# Nanobody variants against a putative cold-shock DNA-binding protein

This site on a putative cold-shock DNA-binding protein poses a mixed chemical problem. Acidic, basic and nonpolar side chains lie close together on its strands, next to a loop rich in aromatic rings, so a binder must accommodate both charges and greasy surface in a small area.

Target sequence: MFRLNADQGLKGLFIYTIFYFFMATGKVKWFNTQKGFGFIVQEDNKDLFVHFKDVLGGIESLKENDIVEFEVAEGRKGLQAVNVKKV

Starting nanobody (VHH): EVQLVESGGGLVQPGGSLRLSCAASGFRFEVSYMSWVRQAPGKGLEWVATIYPNGGKIDYVDSVQGRFTISRDNAKKSLYLQMNSLRAEDTAVYYCARVLKGRSLRLPKILKRGQGTLVTVSS

Predicted starting complex, target first:
Amino acid sequence: MFRLNADQGLKGLFIYTIFYFFMATGKVKWFNTQKGFGFIVQEDNKDLFVHFKDVLGGIESLKENDIVEFEVAEGRKGLQAVNVKKV
Amino acid sequence: EVQLVESGGGLVQPGGSLRLSCAASGFRFEVSYMSWVRQAPGKGLEWVATIYPNGGKIDYVDSVQGRFTISRDNAKKSLYLQMNSLRAEDTAVYYCARVLKGRSLRLPKILKRGQGTLVTVSS
């Protein structure tokens, strides 16, 4: 078990967000640039929705079969990928 | 089910070499960050190395830099650790691990590890 030692010395405040966001990974299944969304297949073979606004580097940065990393967030229609970038 | 099976450990003299292998199944290996971690007798787990899903980026703990080489073969769903110039302090059980990457390759979160393979470096 690895220990995370992110004590930043701030009095009375632990900054949990600096401990480390762990990014999920997946592969772009398809991305429709006209409609502005697509799907990522995750490590467990489940599909995850991605909107172009959540793609770092813009809509043109993702192609089918690209390996990407991202965070999973709750959206209006369920879970979706955010902060998506090509690995 | 996710399975990771390590092999290739054994007894070796200081200065010798070993190659560890890990067979993976039950997940999309080709999209996963993978690591080697180790546990010396009486000690906690120590991170050794992490490799990108595509093999494009690698990082090592300082004590093994230049001596160990992590690699992967996504077609065979296999992870490797070539260990050269072995020292007594490298004695440990070595584990193959499927991980999530944090801010860097050095702070992975272990999702699954195997049962390990013992490496003993002794005269």
């Amino acid at each position: 078990m690895f220990r995370l030692n992110a004590d930043q010395g701030l009095k009375g405040l632990f900054i949990y967000t600096i401990f480390y966001f762990f990014m999920a990974t997946g592969k772009v299944k398809w991305f429709n640039t006209q409609k502005g969304f697509g799907f990522i297949v995750q490590e467990d073979n489940k599909d995850l929705f991605v909107h172009f606004k959540d793609v770092l580097g813009g809509i043109e940065s993702l192609k089918e079969n690209d390996i990407v990393e991202f965070e999973v967030a709750e959206g209006r229609k369920g879970l979706q990928a955010v902060n998506v970038k090509k690995v | 089910e996710v399975q990771l099976v390590e092999s290739g450990g054994g007894l070796v003299q200081p200065g010798g070499s070993l190659r560890l292998s890990c067979a993976a199944s039950g997940f999309r290996f080709e999209v996963s960050y993978m690591s080697w971690v180790r546990q010396a007798p009486g000690k906690g787990l120590e991170w050794v190395a992490t490799i990108y899903p595509n093999g494009g980026k690698i990082d090592y703990v300082d004590s093994v830099q230049g001596r160990f080489t992590i690699s992967r073969d996504n077609a065979k769903k296999s992870l490797y650790l070539q260990m050269n110039s072995l020292r007594a302090e490298d004695t440990a059980v070595y584990y193959c691990a499927r991980v999530l990457k944090g801010r860097s390759l050095r702070l992975p979160k272990i999702l699954k590890r195997g049962q390990g393979t013992l490496v003993t470096v002794s005269s």

Every structure and every effect on binding here is predicted by computer, not measured. Residues are numbered sequentially along each chain. Each round is built on and compared with the current lead, initially the starting design.

## The target's glutamates and neighboring strands

Round 1 makes R98→K in the binder's CDR3, and predicted affinity is about the same. Lysine, like arginine, lies against target E43 and forms a salt bridge with it, so either long, positive side chain appears to serve. The current lead keeps R98.

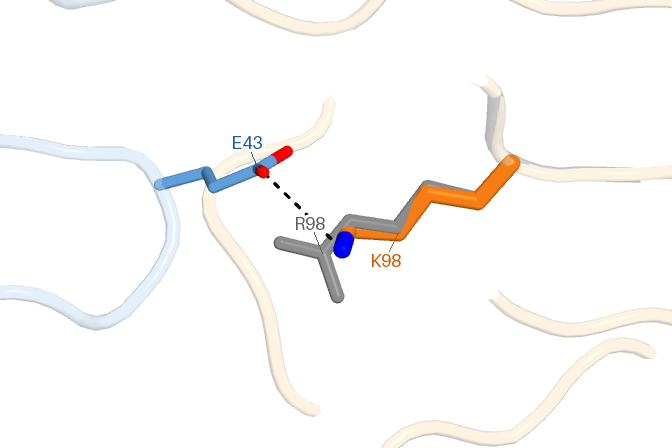
R98→K beside target E43, with the old binder overlaid on the new pose; in close-ups the old side chain is gray, the new one orange and target residues blue. In every panel, a dashed line is a polar contact in that particular model; the discussion ignores those that don't recur across predictions.

In round 2, the CDR1 mutation Y33→R scores below the current lead. Tyrosine rests on target T25 and hydrogen-bonds to E69, while arginine cannot be placed reliably. A charge complementary to E69 apparently does not make up for the ring and its hydroxyl.

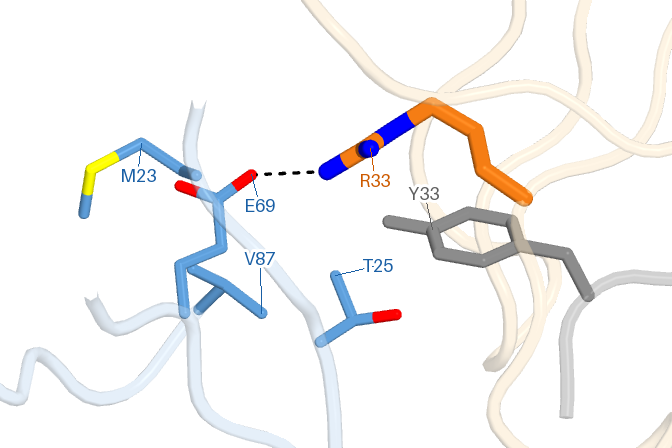
Y33→R with target M23, T25, E69 and V87.

Round 3 combines V31→I + G102→I, in CDR1 and CDR3, and predicted affinity is lower. Binder V31 makes a backbone hydrogen bond to target T25 and nestles against G26, K27 and E43; binder G102 only grazes target F21 and F22. Neither isoleucine has a dependable position, and this round cannot separate their effects.

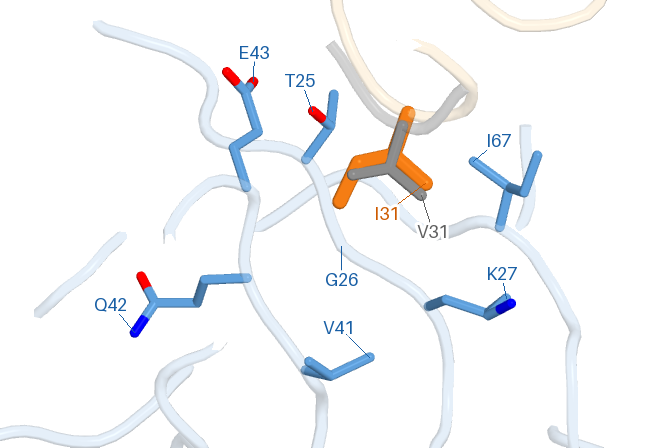
V31→I among target T25, G26, K27, V41 and E43.

With V31→R alone, round 4 scores below the current lead. Valine's close fit on the target strand gives way to an uncertain placement. Arginine may be too long for this spot, and it would bring positive charge near target K27.

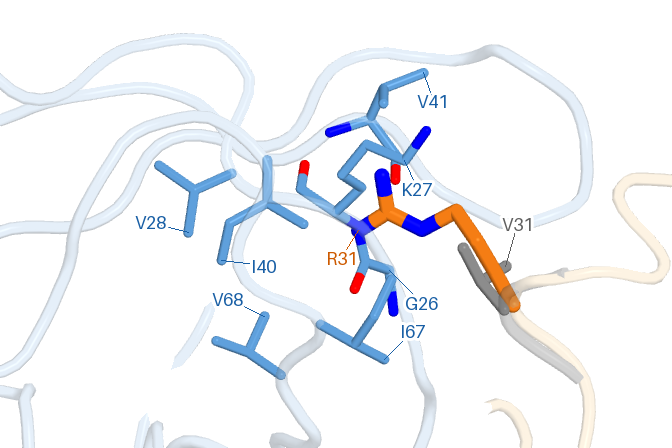
V31→R overlaid on the earlier design's pose, with target G26, K27, V41 and I67.

## The aromatic loop and the surroundings of target E43

Predicted affinity is lower for G102→D in round 5. The glycine sits at the edge of target F21 and F22, and the aspartate finds no clear position. A carboxylate may be costly beside those rings, or CDR3 may need glycine's backbone freedom.

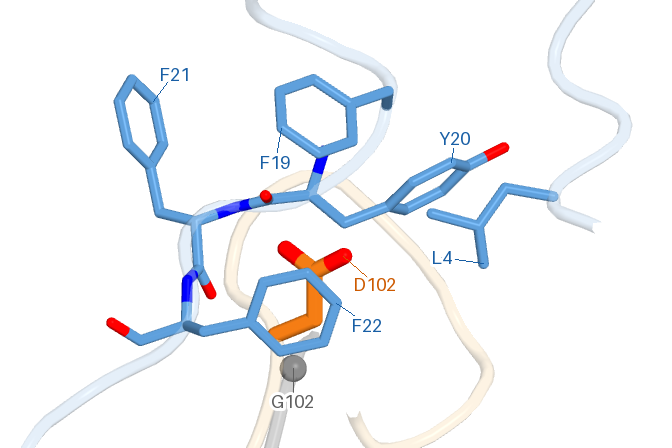
G102→D overlaid on the earlier design's pose, with target F19, Y20, F21 and F22.

Round 6, R98→T, scores below the current lead. Arginine's packing and salt bridge with target E43 have no reliable counterpart in the variant. Since lysine is tolerated, the likely shortfall is threonine's shorter reach or lack of charge.

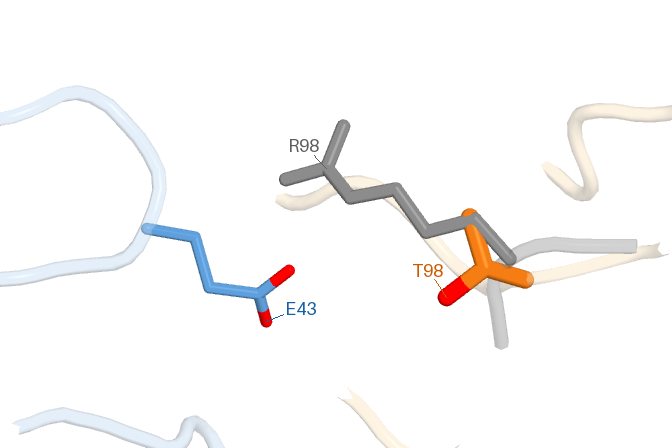
R98→T overlaid on the earlier design's pose, with target E43.

The CDR1 pair R28→K + S32→K has lower predicted affinity in round 7. Binder R28 lies across target V41, E43 and N45, hydrogen-bonding to N45 and, backbone to backbone, to E43, though it sits near the like charge of K27. Binder S32 also hydrogen-bonds to target E43. Both lysines are poorly defined, and either could be responsible.

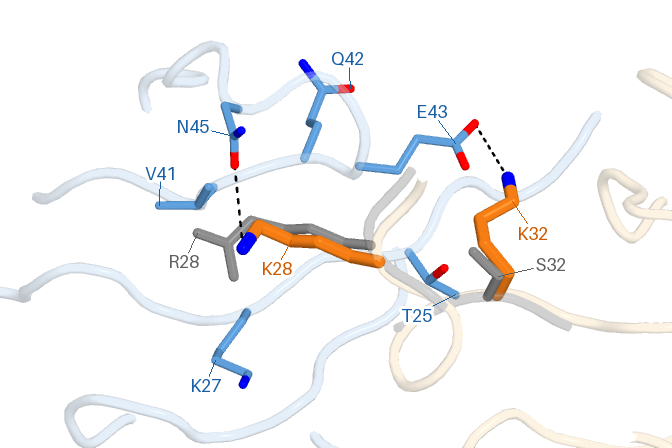
R28→K + S32→K with target K27, V41, E43 and N45.

Round 8 introduces P53→Y + G102→Y and scores below the current lead. The CDR2 proline contacts target I67 and the glycine skims the aromatic loop, but neither tyrosine settles into a trustworthy position. Both mutations add bulk and replace residues that shape the backbone, so either might disturb its loop.

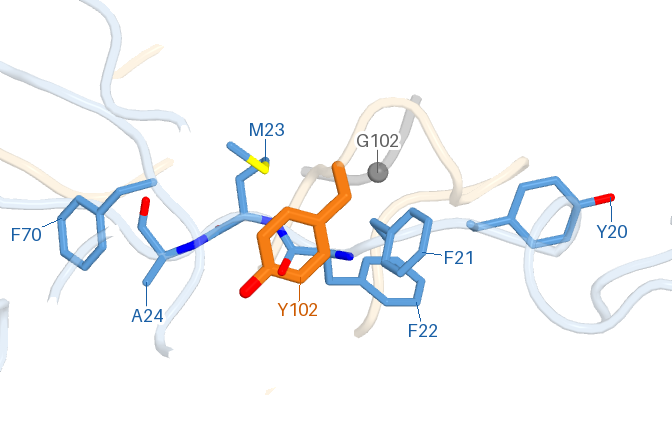
G102→Y overlaid on the earlier design's pose, with target Y20, F21, F22 and M23.

Round 9 introduces F27→Y + P108→V, in CDR1 and CDR3, and predicted affinity is higher. Before and after, binder position 27 only brushes target E43, and position 108 only brushes F22. The new contact is next door, where binder L107 now leans on target F22. Removing the proline may let CDR3 adjust, but neither mutation is tested alone. Both enter the current lead.

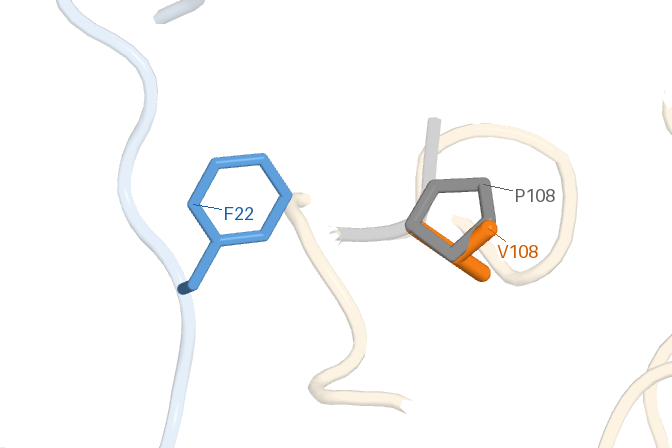
P108→V beside target F22.

In round 10, G102→E + R103→N scores below the current lead. The original CDR3 residues have only glancing contact with target F21 and, for glycine, F22; where their replacements sit is unclear. Such light contacts explain little, although lost flexibility or a more negative loop could contribute.

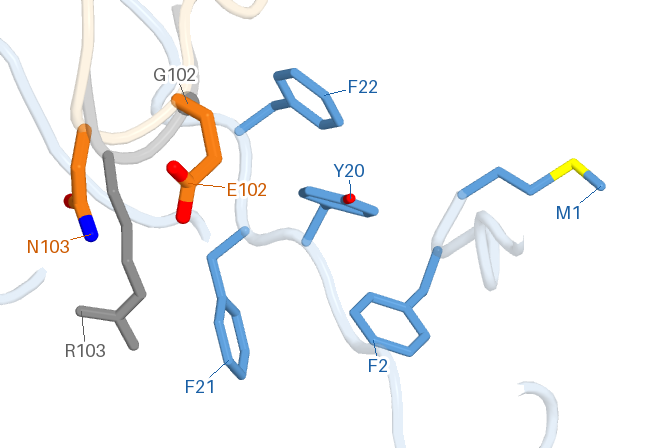
G102→E + R103→N with target Y20, F21 and F22.

G102→I on its own gives lower predicted affinity in round 11. Isoleucine gains no dependable contact with the target rings that glycine borders. With both a nonpolar and an acidic replacement disfavored singly, size or backbone geometry is a likelier explanation than charge.

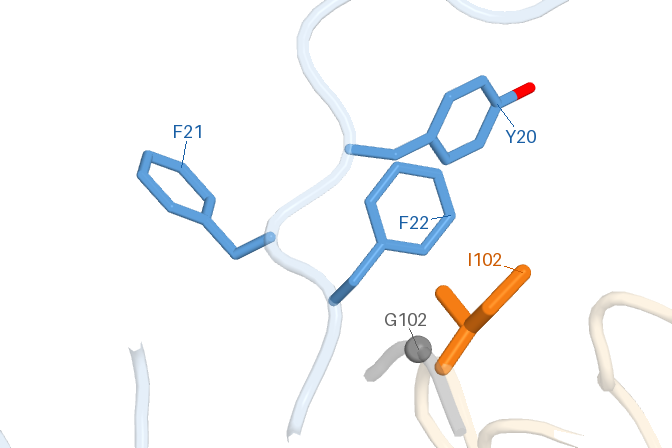
G102→I with target Y20, F21 and F22.

Round 12 isolates S32→K, which scores about level with the current lead. Serine's hydrogen bond to target E43 becomes a salt bridge with added packing, while binder R98 stops packing there, so gain and loss may cancel. This casts suspicion on R28→K or the pairing in round 7, though the background has since changed. S32 stays.

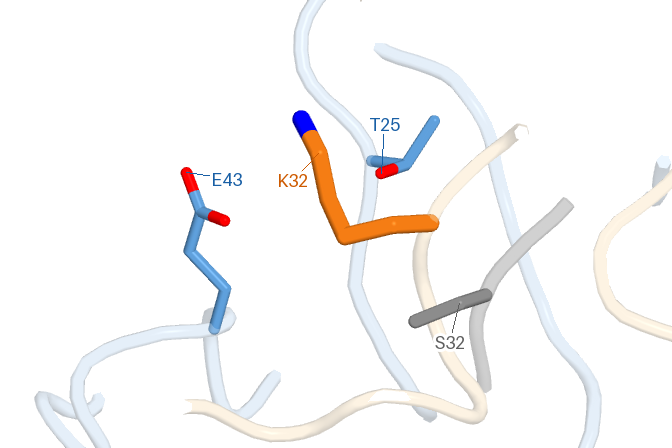
S32→K with target T25 and E43.

## The base of CDR3 and the contacts at target E69

For L111→T in round 13, predicted affinity is higher. Neither residue, near the end of CDR3, touches the target consistently, and binder R98 loses its packing against target E43. The contacts do not explain the improvement. T111 is carried forward in the current lead.

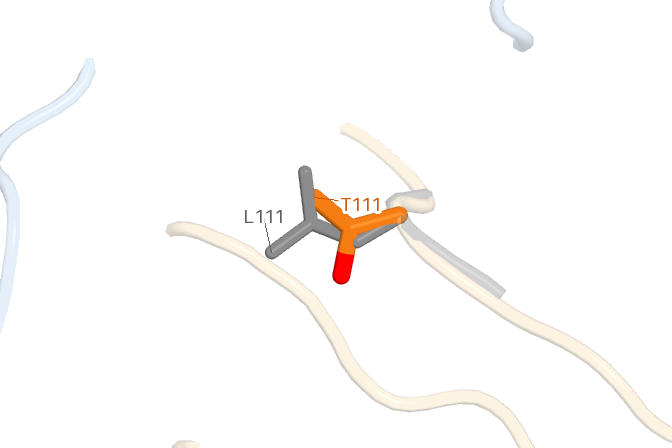
L111→T, with the old binder overlaid on the new pose and no target residue near enough to draw.

Round 14, Y33→R + R106→S, scores far below the current lead. Binder Y33 lies against target T25 and E69 and hydrogen-bonds to the latter, whereas R106 in CDR3 scarcely reaches target R3. Neither replacement is placed with confidence. Round 2 makes the lost tyrosine a plausible cause, but R106→S may add to the damage.

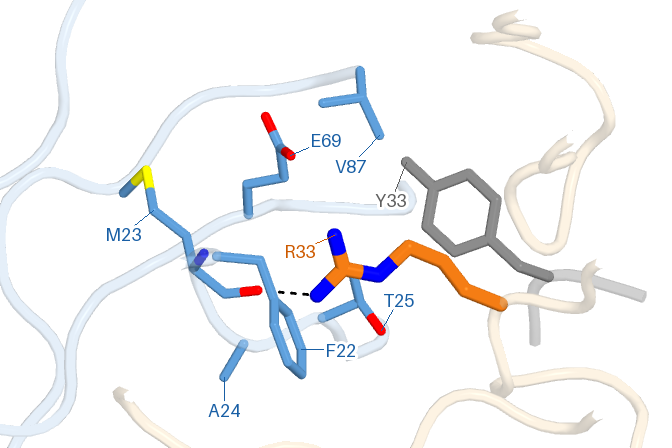
Y33→R with target F22, M23, T25, E69 and V87.

Predicted affinity is far lower with K101→I in round 15. This CDR3 lysine forms a salt bridge with target E69 and a backbone-to-backbone hydrogen bond with M23. Isoleucine, whose position is unresolved, cannot supply the charge, and its branched side chain might also disturb the backbone pairing.

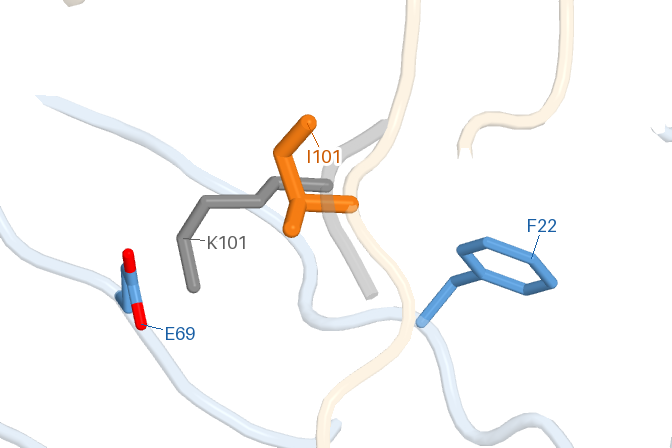
K101→I overlaid on the earlier design's pose, with target F22 and E69.

## The surface around target K27, E43 and I67

In round 16, S32→F scores below the current lead. Phenylalanine presses against target E43 without serine's hydrogen bond. Binder R28 loses its backbone bond to target E43 and its packing on N45, and binder V31 trades packing on target E43 for T25. As the long, flexible lysine is tolerated, the problem seems to be a rigid, nonpolar ring displacing CDR1.

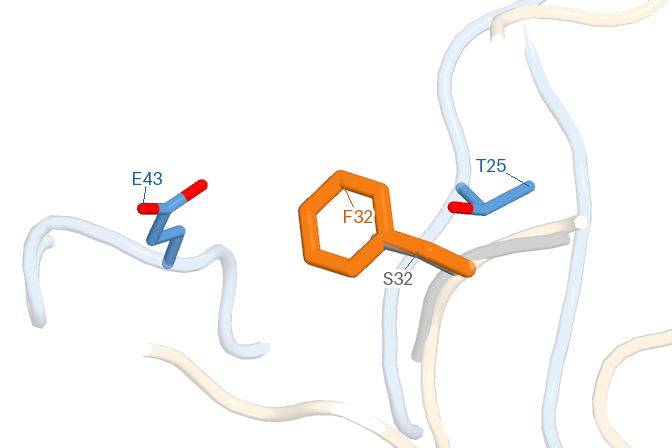
S32→F with target T25 and E43.

Round 17 reverses a CDR1 charge with E30→R, and predicted affinity is far lower. Glutamate forms a salt bridge with target K27, whereas arginine puts a positive charge beside that same lysine. Turning attraction into repulsion probably accounts for the large drop.

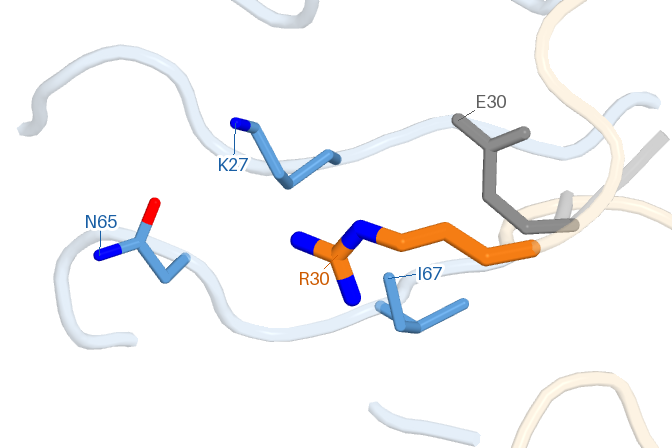
E30→R with target K27, N65 and I67.

The pair P53→L + K101→R scores far below the current lead in round 18. Proline's contact with target I67 and lysine's bonds to M23 and E69 give way to an ill-defined arrangement. Keeping a positive charge at binder position 101 is not enough in this pair, but the fault could lie with arginine's shape, the altered CDR2 or both.

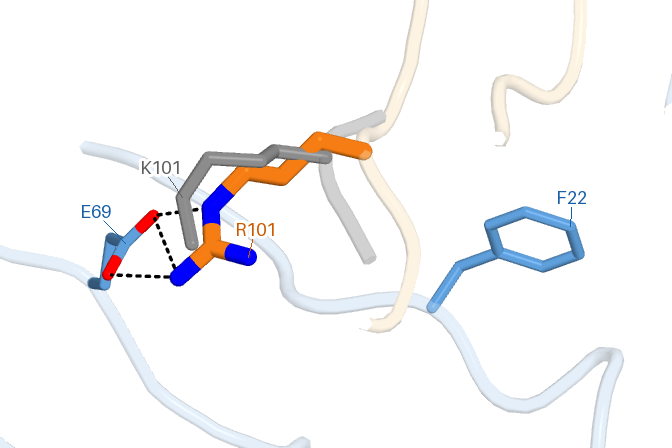
K101→R with target F22 and E69.

Round 19 makes R28→F, and predicted affinity is higher. Phenylalanine keeps the packing on target V41 and E43 and the backbone bond to E43, while giving up the contacts with N45. It also lies against target K27, where arginine brought a like charge. Relief of that repulsion, along with a ring against lysine's hydrocarbon stem, plausibly outweighs the lost hydrogen bond. F28 joins the current lead.

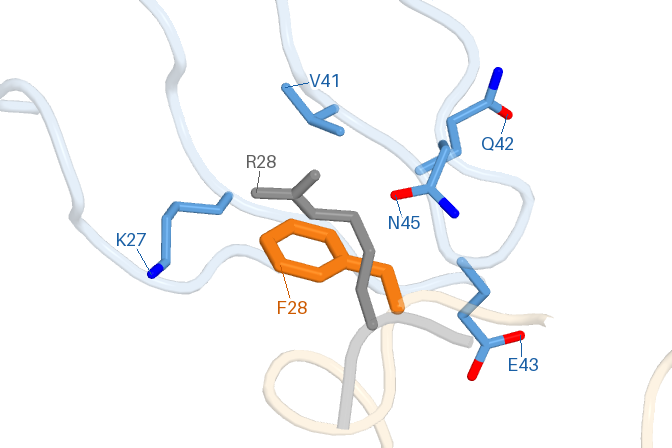
R28→F with target K27, V41, E43 and N45.

## What this target wants from a binder

The top-ranked variant carries F27→Y + R28→F + P108→V + L111→T. Its predicted affinity is far higher than that of the starting design, and its interface is modelled with moderate confidence.

Final sequence: EVQLVESGGGLVQPGGSLRLSCAASGYFFEVSYMSWVRQAPGKGLEWVATIYPNGGKIDYVDSVQGRFTISRDNAKKSLYLQMNSLRAEDTAVYYCARVLKGRSLRLVKITKRGQGTLVTVSS

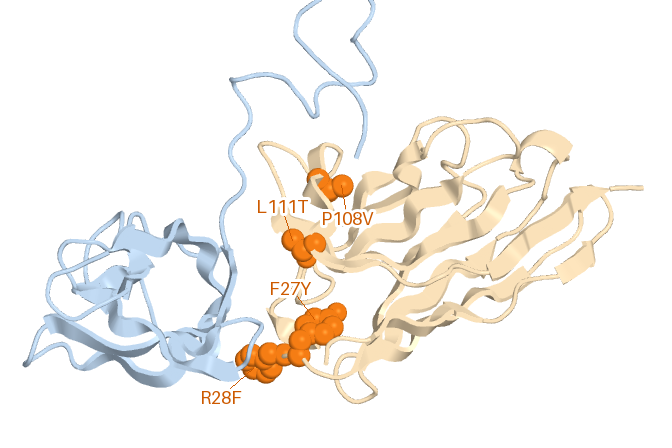
The whole final complex, with the target pale blue, the binder pale orange and side chains that differ from the start as orange spheres.

The predictions favor a CDR1 that fits closely along the target's strands. Binder F28 supplies an uncharged ring over target K27, V41 and E43, and the compact V31 sits beside target G26. The small, polar S32 bonds to target E43, and Y33 offers target T25 and E69 a ring that can also hydrogen-bond. In CDR3, K101 provides the positive partner for target E69.

Packing completes the modelled interface: binder Y52 and P53 meet target V87 and I67, binder L100 and K109 meet target F22, and binder L107 now rests on target Y20. Binder Y27 and V108 are favored as a pair, and T111 singly, despite little or no direct contact.

The predictions also favor keeping glutamate at binder position 30, a long positive side chain at 98 and glycine at 102, although none shows a steady contact in the final model. They argue against positive charge near target K27, a bulky ring at binder position 32, arginine at 31 or 33, a nonpolar replacement for K101, and adding a side chain at 102.